# Nanobody substitutions against a SiaC family protein

The target is a SiaC family regulatory phosphoprotein domain-containing protein.

Target sequence: MLDIPATKTSPRIFFSEESKKLKISGESYPENTFAFFEPVFTWLNTELPNYDQVTIEVNIRYMNSSSTKCLLDIMDMLAEAAEKGSNISAIWYYDPENERSHEIALEFGEDVSIPFIIKPEDQSGQS

Starting nanobody, numbered sequentially along the chain: EVQLVESGGGLVQPGGSLTLSCAASGFPFSYSAMAWYRQAPGKKRELVAGIKAWGTTDYMDSVKGRFTISRDNAKNSVYLQMNSLRAEDTAVYYCARLFGGKRLSLARPDSWGQGTLVTVSS

The predicted pose of the binder on its target:
Amino acid sequence: MLDIPATKTSPRIFFSEESKKLKISGESYPENTFAFFEPVFTWLNTELPNYDQVTIEVNIRYMNSSSTKCLLDIMDMLAEAAEKGSNISAIWYYDPENERSHEIALEFGEDVSIPFIIKPEDQSGQS
Amino acid sequence: EVQLVESGGGLVQPGGSLTLSCAASGFPFSYSAMAWYRQAPGKKRELVAGIKAWGTTDYMDSVKGRFTISRDNAKNSVYLQMNSLRAEDTAVYYCARLFGGKRLSLARPDSWGQGTLVTVSS
């Protein structure tokens, strides 16, 4: 039910029922950041309790400071679900051609309390 | 644009009780972790109690069993019930918005209120 298409200024966000993954990809600097992320917060309140396992997958090339704050709030709510017994984990993709992208992933991993895996993005379709 | 307004401080005898309130606006209160901090004269500001969006709480050791943090998402408010007050609880108490997925004791506040003074006379 959660599927937000990407735009030039905002990421794609969707939840895959098949893989139990909440996927966030693209770039994030929307004009009204909280309004953009509101459907994600609603999904966490109403739908997350229906799942015993969820993985959040992040592949963001750029996000402004307000988007970073929203994503931290999202991660904190997921960590709270984990504290209450849900099986929650995170995968963060970084751009191997951009050292700053990897540094951001490491900084984010230090701020979250759920299992947090950092992977390079597959840029060529080779896996 | 974020506003946090504390109230309820005052002078109280040792062993007494006070309830602090914090009215919040300008951010998505229902999805944010909130906390009370305090600062005694000459000391660093310290975390007293925190509460996450879904009600998970944490307390500093010296206030456990005496203080209770709670929130009312319909009123955009967070509260601190302080019982069995001691002289060492004398401080300015600050409401704060937290962000991050770290444990509440390690979280960094994003915004602060102006504070409300609690004085416990000895």

All structures and binding outcomes here are computational predictions, and none has been measured.

## 1. K102P

Does K102P, in the binder's CDR3 loop, raise predicted binding?

Result: It doesn't; it lowers it. K102 rests against target D111, whereas the mutant has no reliable pose. Proline may restrict a backbone that needs freedom here. The starting design remains the incumbent, the best so far and the basis for the next mutant.

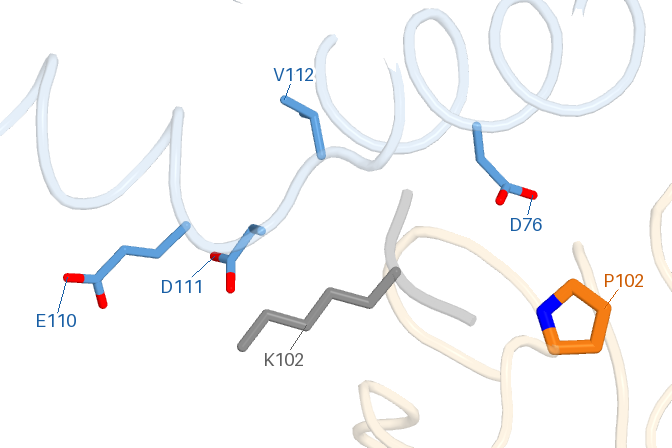
K102P overlaid on the incumbent's pose near target D76, E110, D111 and V112, with the old side chain gray, the new one orange and target residues blue. Each close-up shows one of several predicted models, with close polar atoms joined by dashes; the description keeps to bonds found in a majority of the models.

## 2. G100N

Does G100N in CDR3 strengthen the binder's modelled hold on the target?

Result: No, predicted binding gets weaker. G100 only grazes target L72, D76 and D111, and with asparagine the binder's placement becomes uncertain. The site may lack room for a side chain.

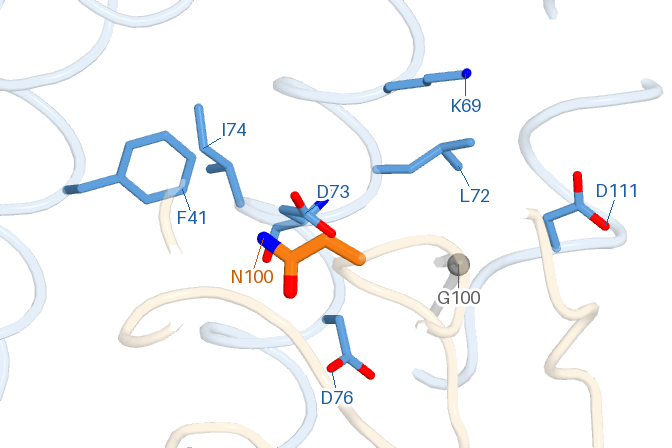
G100N overlaid on the incumbent's pose, with target residues including L72, D73, D76 and D111.

## 3. W54V

In the model, does W54V in CDR2 tighten or loosen the complex?

Result: It loosens the modelled complex. W54 lies against the target's helical residues L44, N45, L48, M77, E80 and A81, hydrogen-bonding to N45 and, through its backbone, to E80. The mutant cannot be placed reliably. Valine is probably too small to cover this largely nonpolar patch, and its side chain cannot hydrogen-bond.

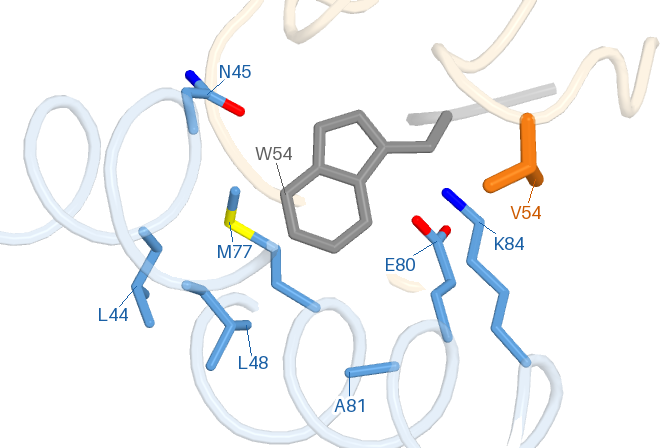
W54V among target L44, N45, L48, M77, E80 and A81.

## 4. Y31E, G55R and G101A

True or false: Y31E in CDR1, G55R in CDR2 and G101A in CDR3 together boost predicted affinity.

Result: False; predicted affinity goes down. Y31 nestles against target F34, F41 and M77, the G55 backbone hydrogen-bonds to target E80, and G101 brushes target L72, D76 and D111. No dependable arrangement emerges for the mutant. A charge on the hydrophobic patch is a plausible cost, but the substitutions' effects cannot be separated.

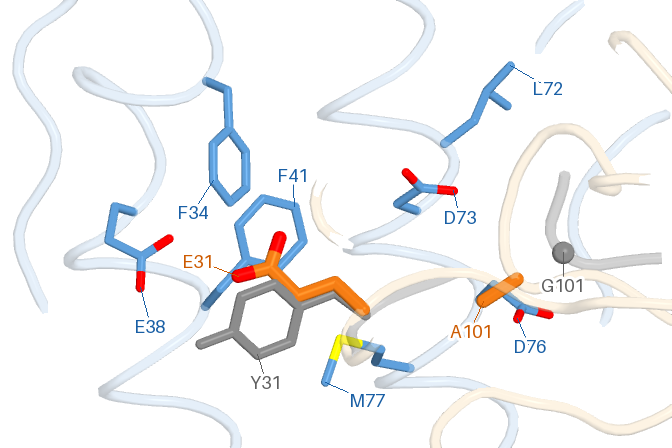
Y31E and G101A overlaid on the incumbent's pose, with target residues including F34, F41, L72, D76 and M77.

## 5. K102R

What happens to predicted binding with K102R in CDR3?

Result: It gets weaker. Arginine keeps the positive charge that lysine holds beside target D111, yet the mutant's pose is unresolved. Charge alone seems insufficient, and the bulkier tip may fit poorly.

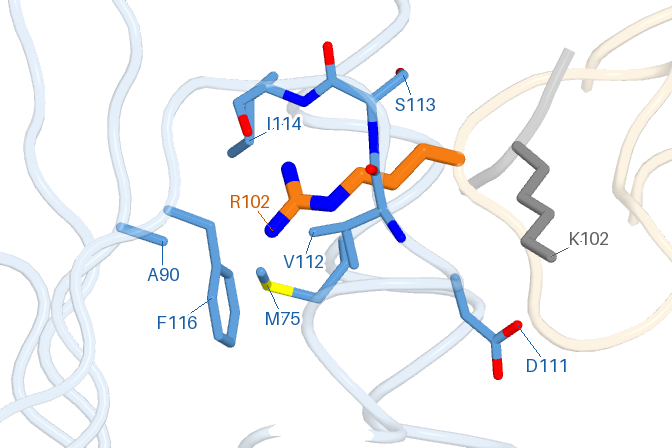
K102R overlaid on the incumbent's pose, with target residues including D111, V112 and S113.

## 6. P28W

Does P28W in CDR1 raise computed binding?

Result: It doesn't; computed binding falls. P28 sits against target F34, and the tryptophan mutant has no trustworthy placement. The large ring may crowd this contact, or the loop may depend on proline's rigidity.

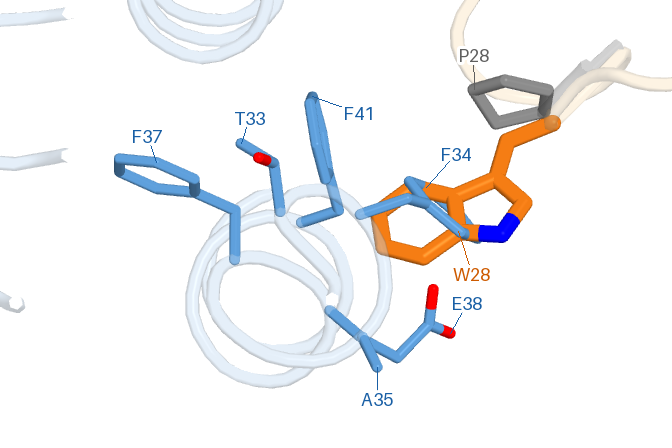
P28W overlaid on the incumbent's pose, with target residues including F34, F37 and F41.

## 7. A33R

Does A33R in CDR1 strengthen the binder's predicted grip?

Result: Yes, predicted binding is far stronger. A33 scarcely reaches target D76, while arginine forms a salt bridge with it. A long, positive side chain appears well suited to this acidic helix face. Elsewhere, binder K102 gains a hydrogen bond to the backbone of target G109 and contact with target E110. This mutant becomes the incumbent.

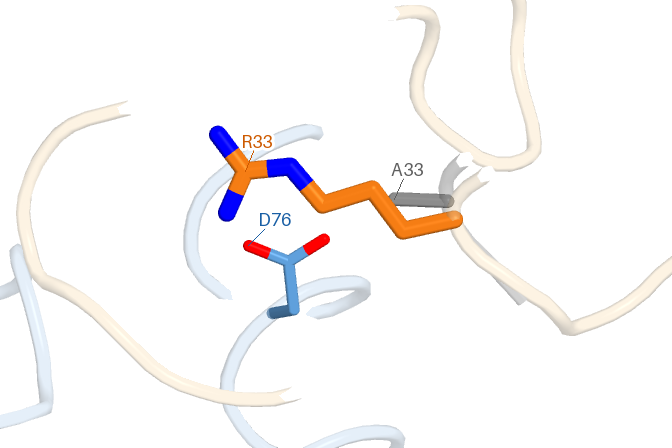
A33R beside target D76.

## 8. Y31D

In the model, does Y31D tighten or loosen the complex?

Result: It loosens the modelled complex greatly. The CDR1 tyrosine covers target F34, F41 and M77, and with aspartate no clear binding mode is found. A short, charged side chain is probably a poor partner for these nonpolar residues.

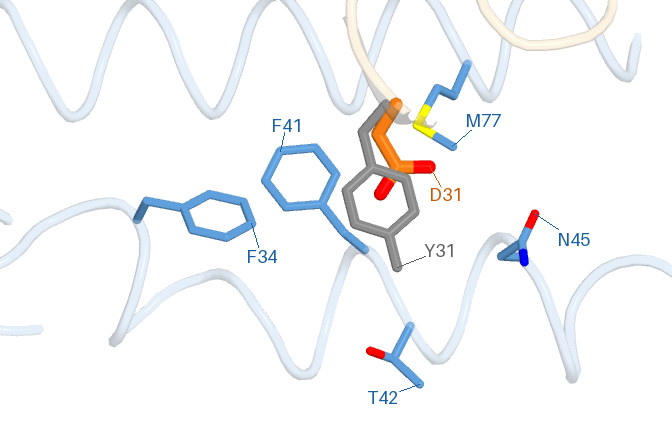
Y31D overlaid on the incumbent's pose, with target residues including F34, F41 and M77.

## 9. G100L

True or false: G100L boosts the binder's predicted affinity.

Result: False; predicted affinity drops sharply. G100 lightly touches target L72 and D111, and leucine leaves the complex poorly defined. Since polar asparagine also loses, the likely requirement is glycine's small size or backbone flexibility.

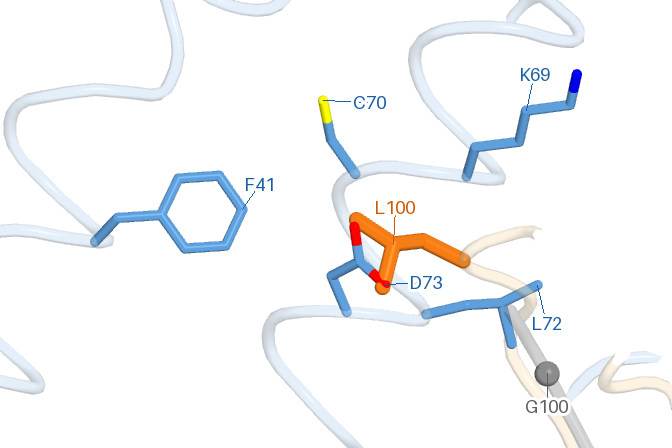
G100L overlaid on the incumbent's pose, with target residues including K69, L72 and D73.

## 10. Y31M

What happens to computed binding with Y31M?

Result: It gets much weaker. Methionine is hydrophobic, but it yields no convincing pose in place of tyrosine on target F34, F41 and M77. Together with the acidic replacements, this suggests that the patch favors a broad aromatic ring.

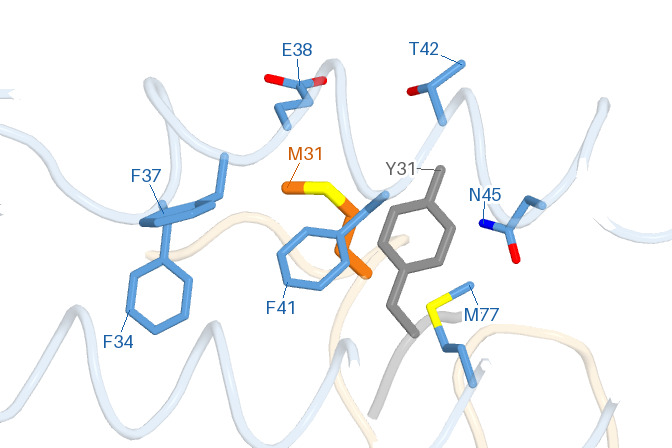
Y31M with target residues including F34, F41 and M77.

## 11. R103K

Does R103K in CDR3 raise predicted binding?

Result: It does. Neither arginine nor lysine keeps a consistent contact with the target. Binder W54 gains packing against target N45, so the effect may be indirect, but contacts at position 103 do not explain it. R103K joins A33R in the incumbent.

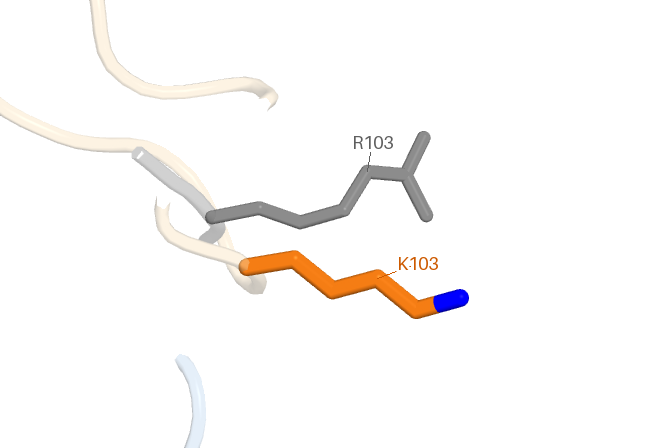
R103K, with no target residue near enough to be drawn.

## 12. A53S

Does A53S in CDR2 strengthen the binder's modelled hold?

Result: No, predicted binding is far weaker. A53 presses against target M77 while its backbone hydrogen-bonds to target E80. The mutant's position on the target is uncertain. Serine's hydroxyl may be costly to bury in this snug, nonpolar spot.

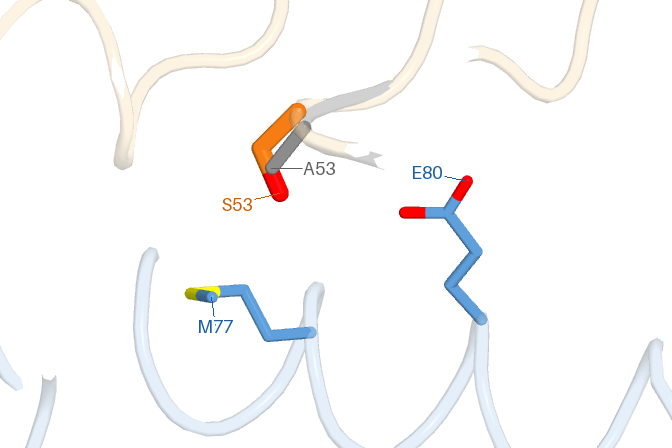
A53S overlaid on the incumbent's pose beside target M77 and E80.

## 13. R108K

In the model, does R108K in CDR3 tighten or loosen the complex?

Result: Neither; predicted binding is about the same. R108 forms a salt bridge with target D111, while lysine makes no lasting target contact. That bridge apparently contributes little. The incumbent keeps R108.

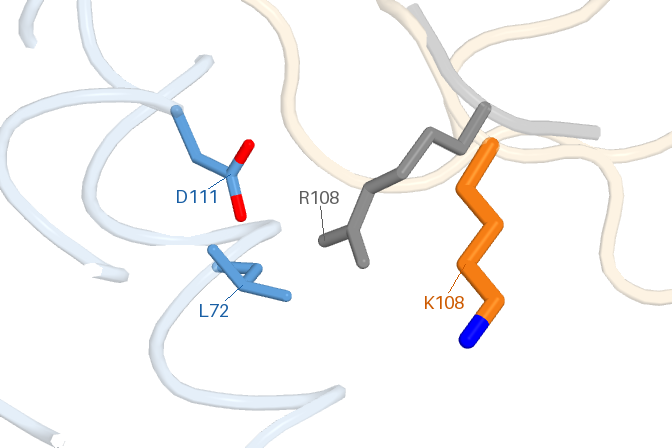
R108K with target L72 and D111.

## 14. S32A, W54Y and R108K

True or false: combining S32A in CDR1 with W54Y and R108K boosts predicted affinity.

Result: False; predicted affinity goes down. Binder residue 32 only skims target D73 either way, and R108K again gives up the bridge to target D111. Y54 keeps tryptophan's contacts with target M77 and E80 and hydrogen-bonds to the backbone of target L44. However, it loses packing on target L44, N45 and A81, along with the hydrogen bond to N45. Because R108K alone is about neutral, the smaller ring is a reasonable suspect, though W54Y is not tested alone.

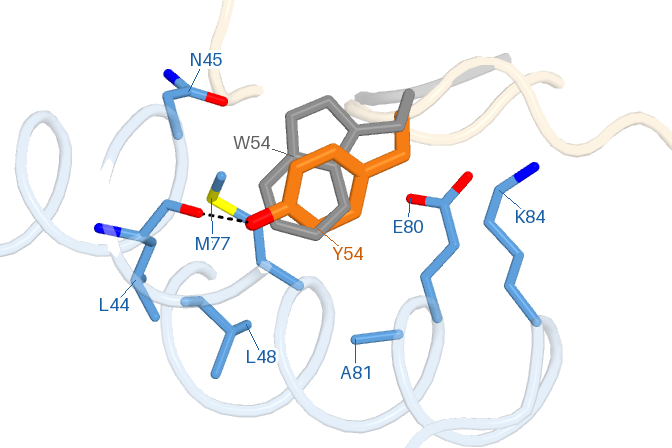
W54Y among target L44, N45, L48, M77, E80 and A81.

## 15. K52G, F99L and K102G

What happens to predicted binding with K52G in CDR2 plus F99L and K102G in CDR3?

Result: It improves. K52G gives up packing on target D76 and E80 and salt bridges to target D76 and E83, leaving a faint touch on E80. L99 keeps phenylalanine's contacts with target K69 and L72 but not D73. K102G loses the hydrogen bond to target G109 and packing on target E110, V112 and S113, and merely brushes target D76, A79, D111 and S113.

Elsewhere, binder S32 gains a hydrogen bond to target D73, and the G100 backbone gains one to target D76. W54 loses its packing on target N45, and G101 loses a backbone hydrogen bond to target D111, although a bond between their backbones is present afterward. Smaller side chains may let the loops settle against the acidic helix, but no single substitution can take the credit. All three enter the incumbent.

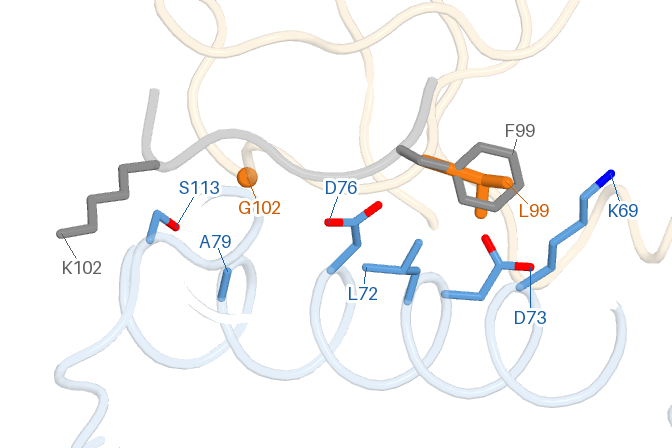
K102G and F99L, with the old binder overlaid on the new pose, near target K69, L72, D73, D76, A79 and S113.

## 16. G101N

Does G101N in CDR3 raise computed binding?

Result: It doesn't; computed binding falls steeply. G101 makes a backbone-to-backbone hydrogen bond with target D111, whereas asparagine only leans against that residue. Glycine probably permits the loop shape that this bond needs.

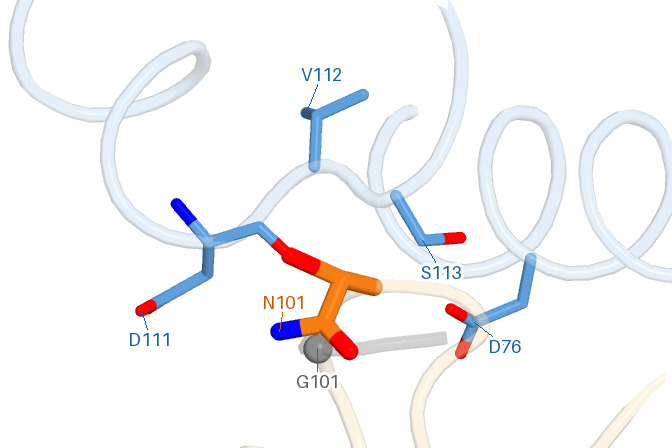
G101N with target D76, D111, V112 and S113.

## Which design ranks best?

Mutant 15 ranks best, carrying A33R, K52G, F99L, K102G and R103K. It is predicted to bind far better than the starting design, and its interface is modelled with confidence.

Final sequence: EVQLVESGGGLVQPGGSLTLSCAASGFPFSYSRMAWYRQAPGKKRELVAGIGAWGTTDYMDSVKGRFTISRDNAKNSVYLQMNSLRAEDTAVYYCARLLGGGKLSLARPDSWGQGTLVTVSS

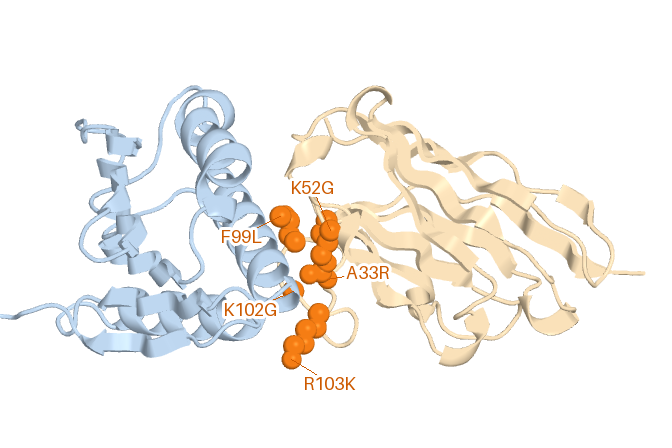
The whole final complex, with the target pale blue, the binder pale orange and side chains that differ from the start as orange spheres.

## What does this target want from a binder?

The predictions favor aromatic rings on the target's nonpolar helical surface: binder Y31 on F34, F41 and M77, and binder W54 on L44, M77 and A81, with a hydrogen bond to N45. Beside them, the binder's compact P28 and A53 fit against target F34 and M77, respectively.

The target's acidic helix face favors positive charges and hydrogen-bond donors that can reach it. Binder R33, paired with target D76, gives the clearest single gain. Binder S32 and R97 engage target D73, while the CDR2 backbone from A53 to T56 binds target E80. Not every salt bridge is needed: R108's appears dispensable, and the best design lacks K52's.

In CDR3, the predictions favor glycine at 100 and 101, whose backbones hydrogen-bond to target D76 and D111. Binder L99, G102 and G52 are supported only as a set, and the benefit of K103 has no direct contact to explain it.

The predictions argue against acidic residues or methionine at binder position 31, a smaller side chain at 54, tryptophan at 28, serine at 53, proline or arginine at 102, and added side chains at 100 or 101.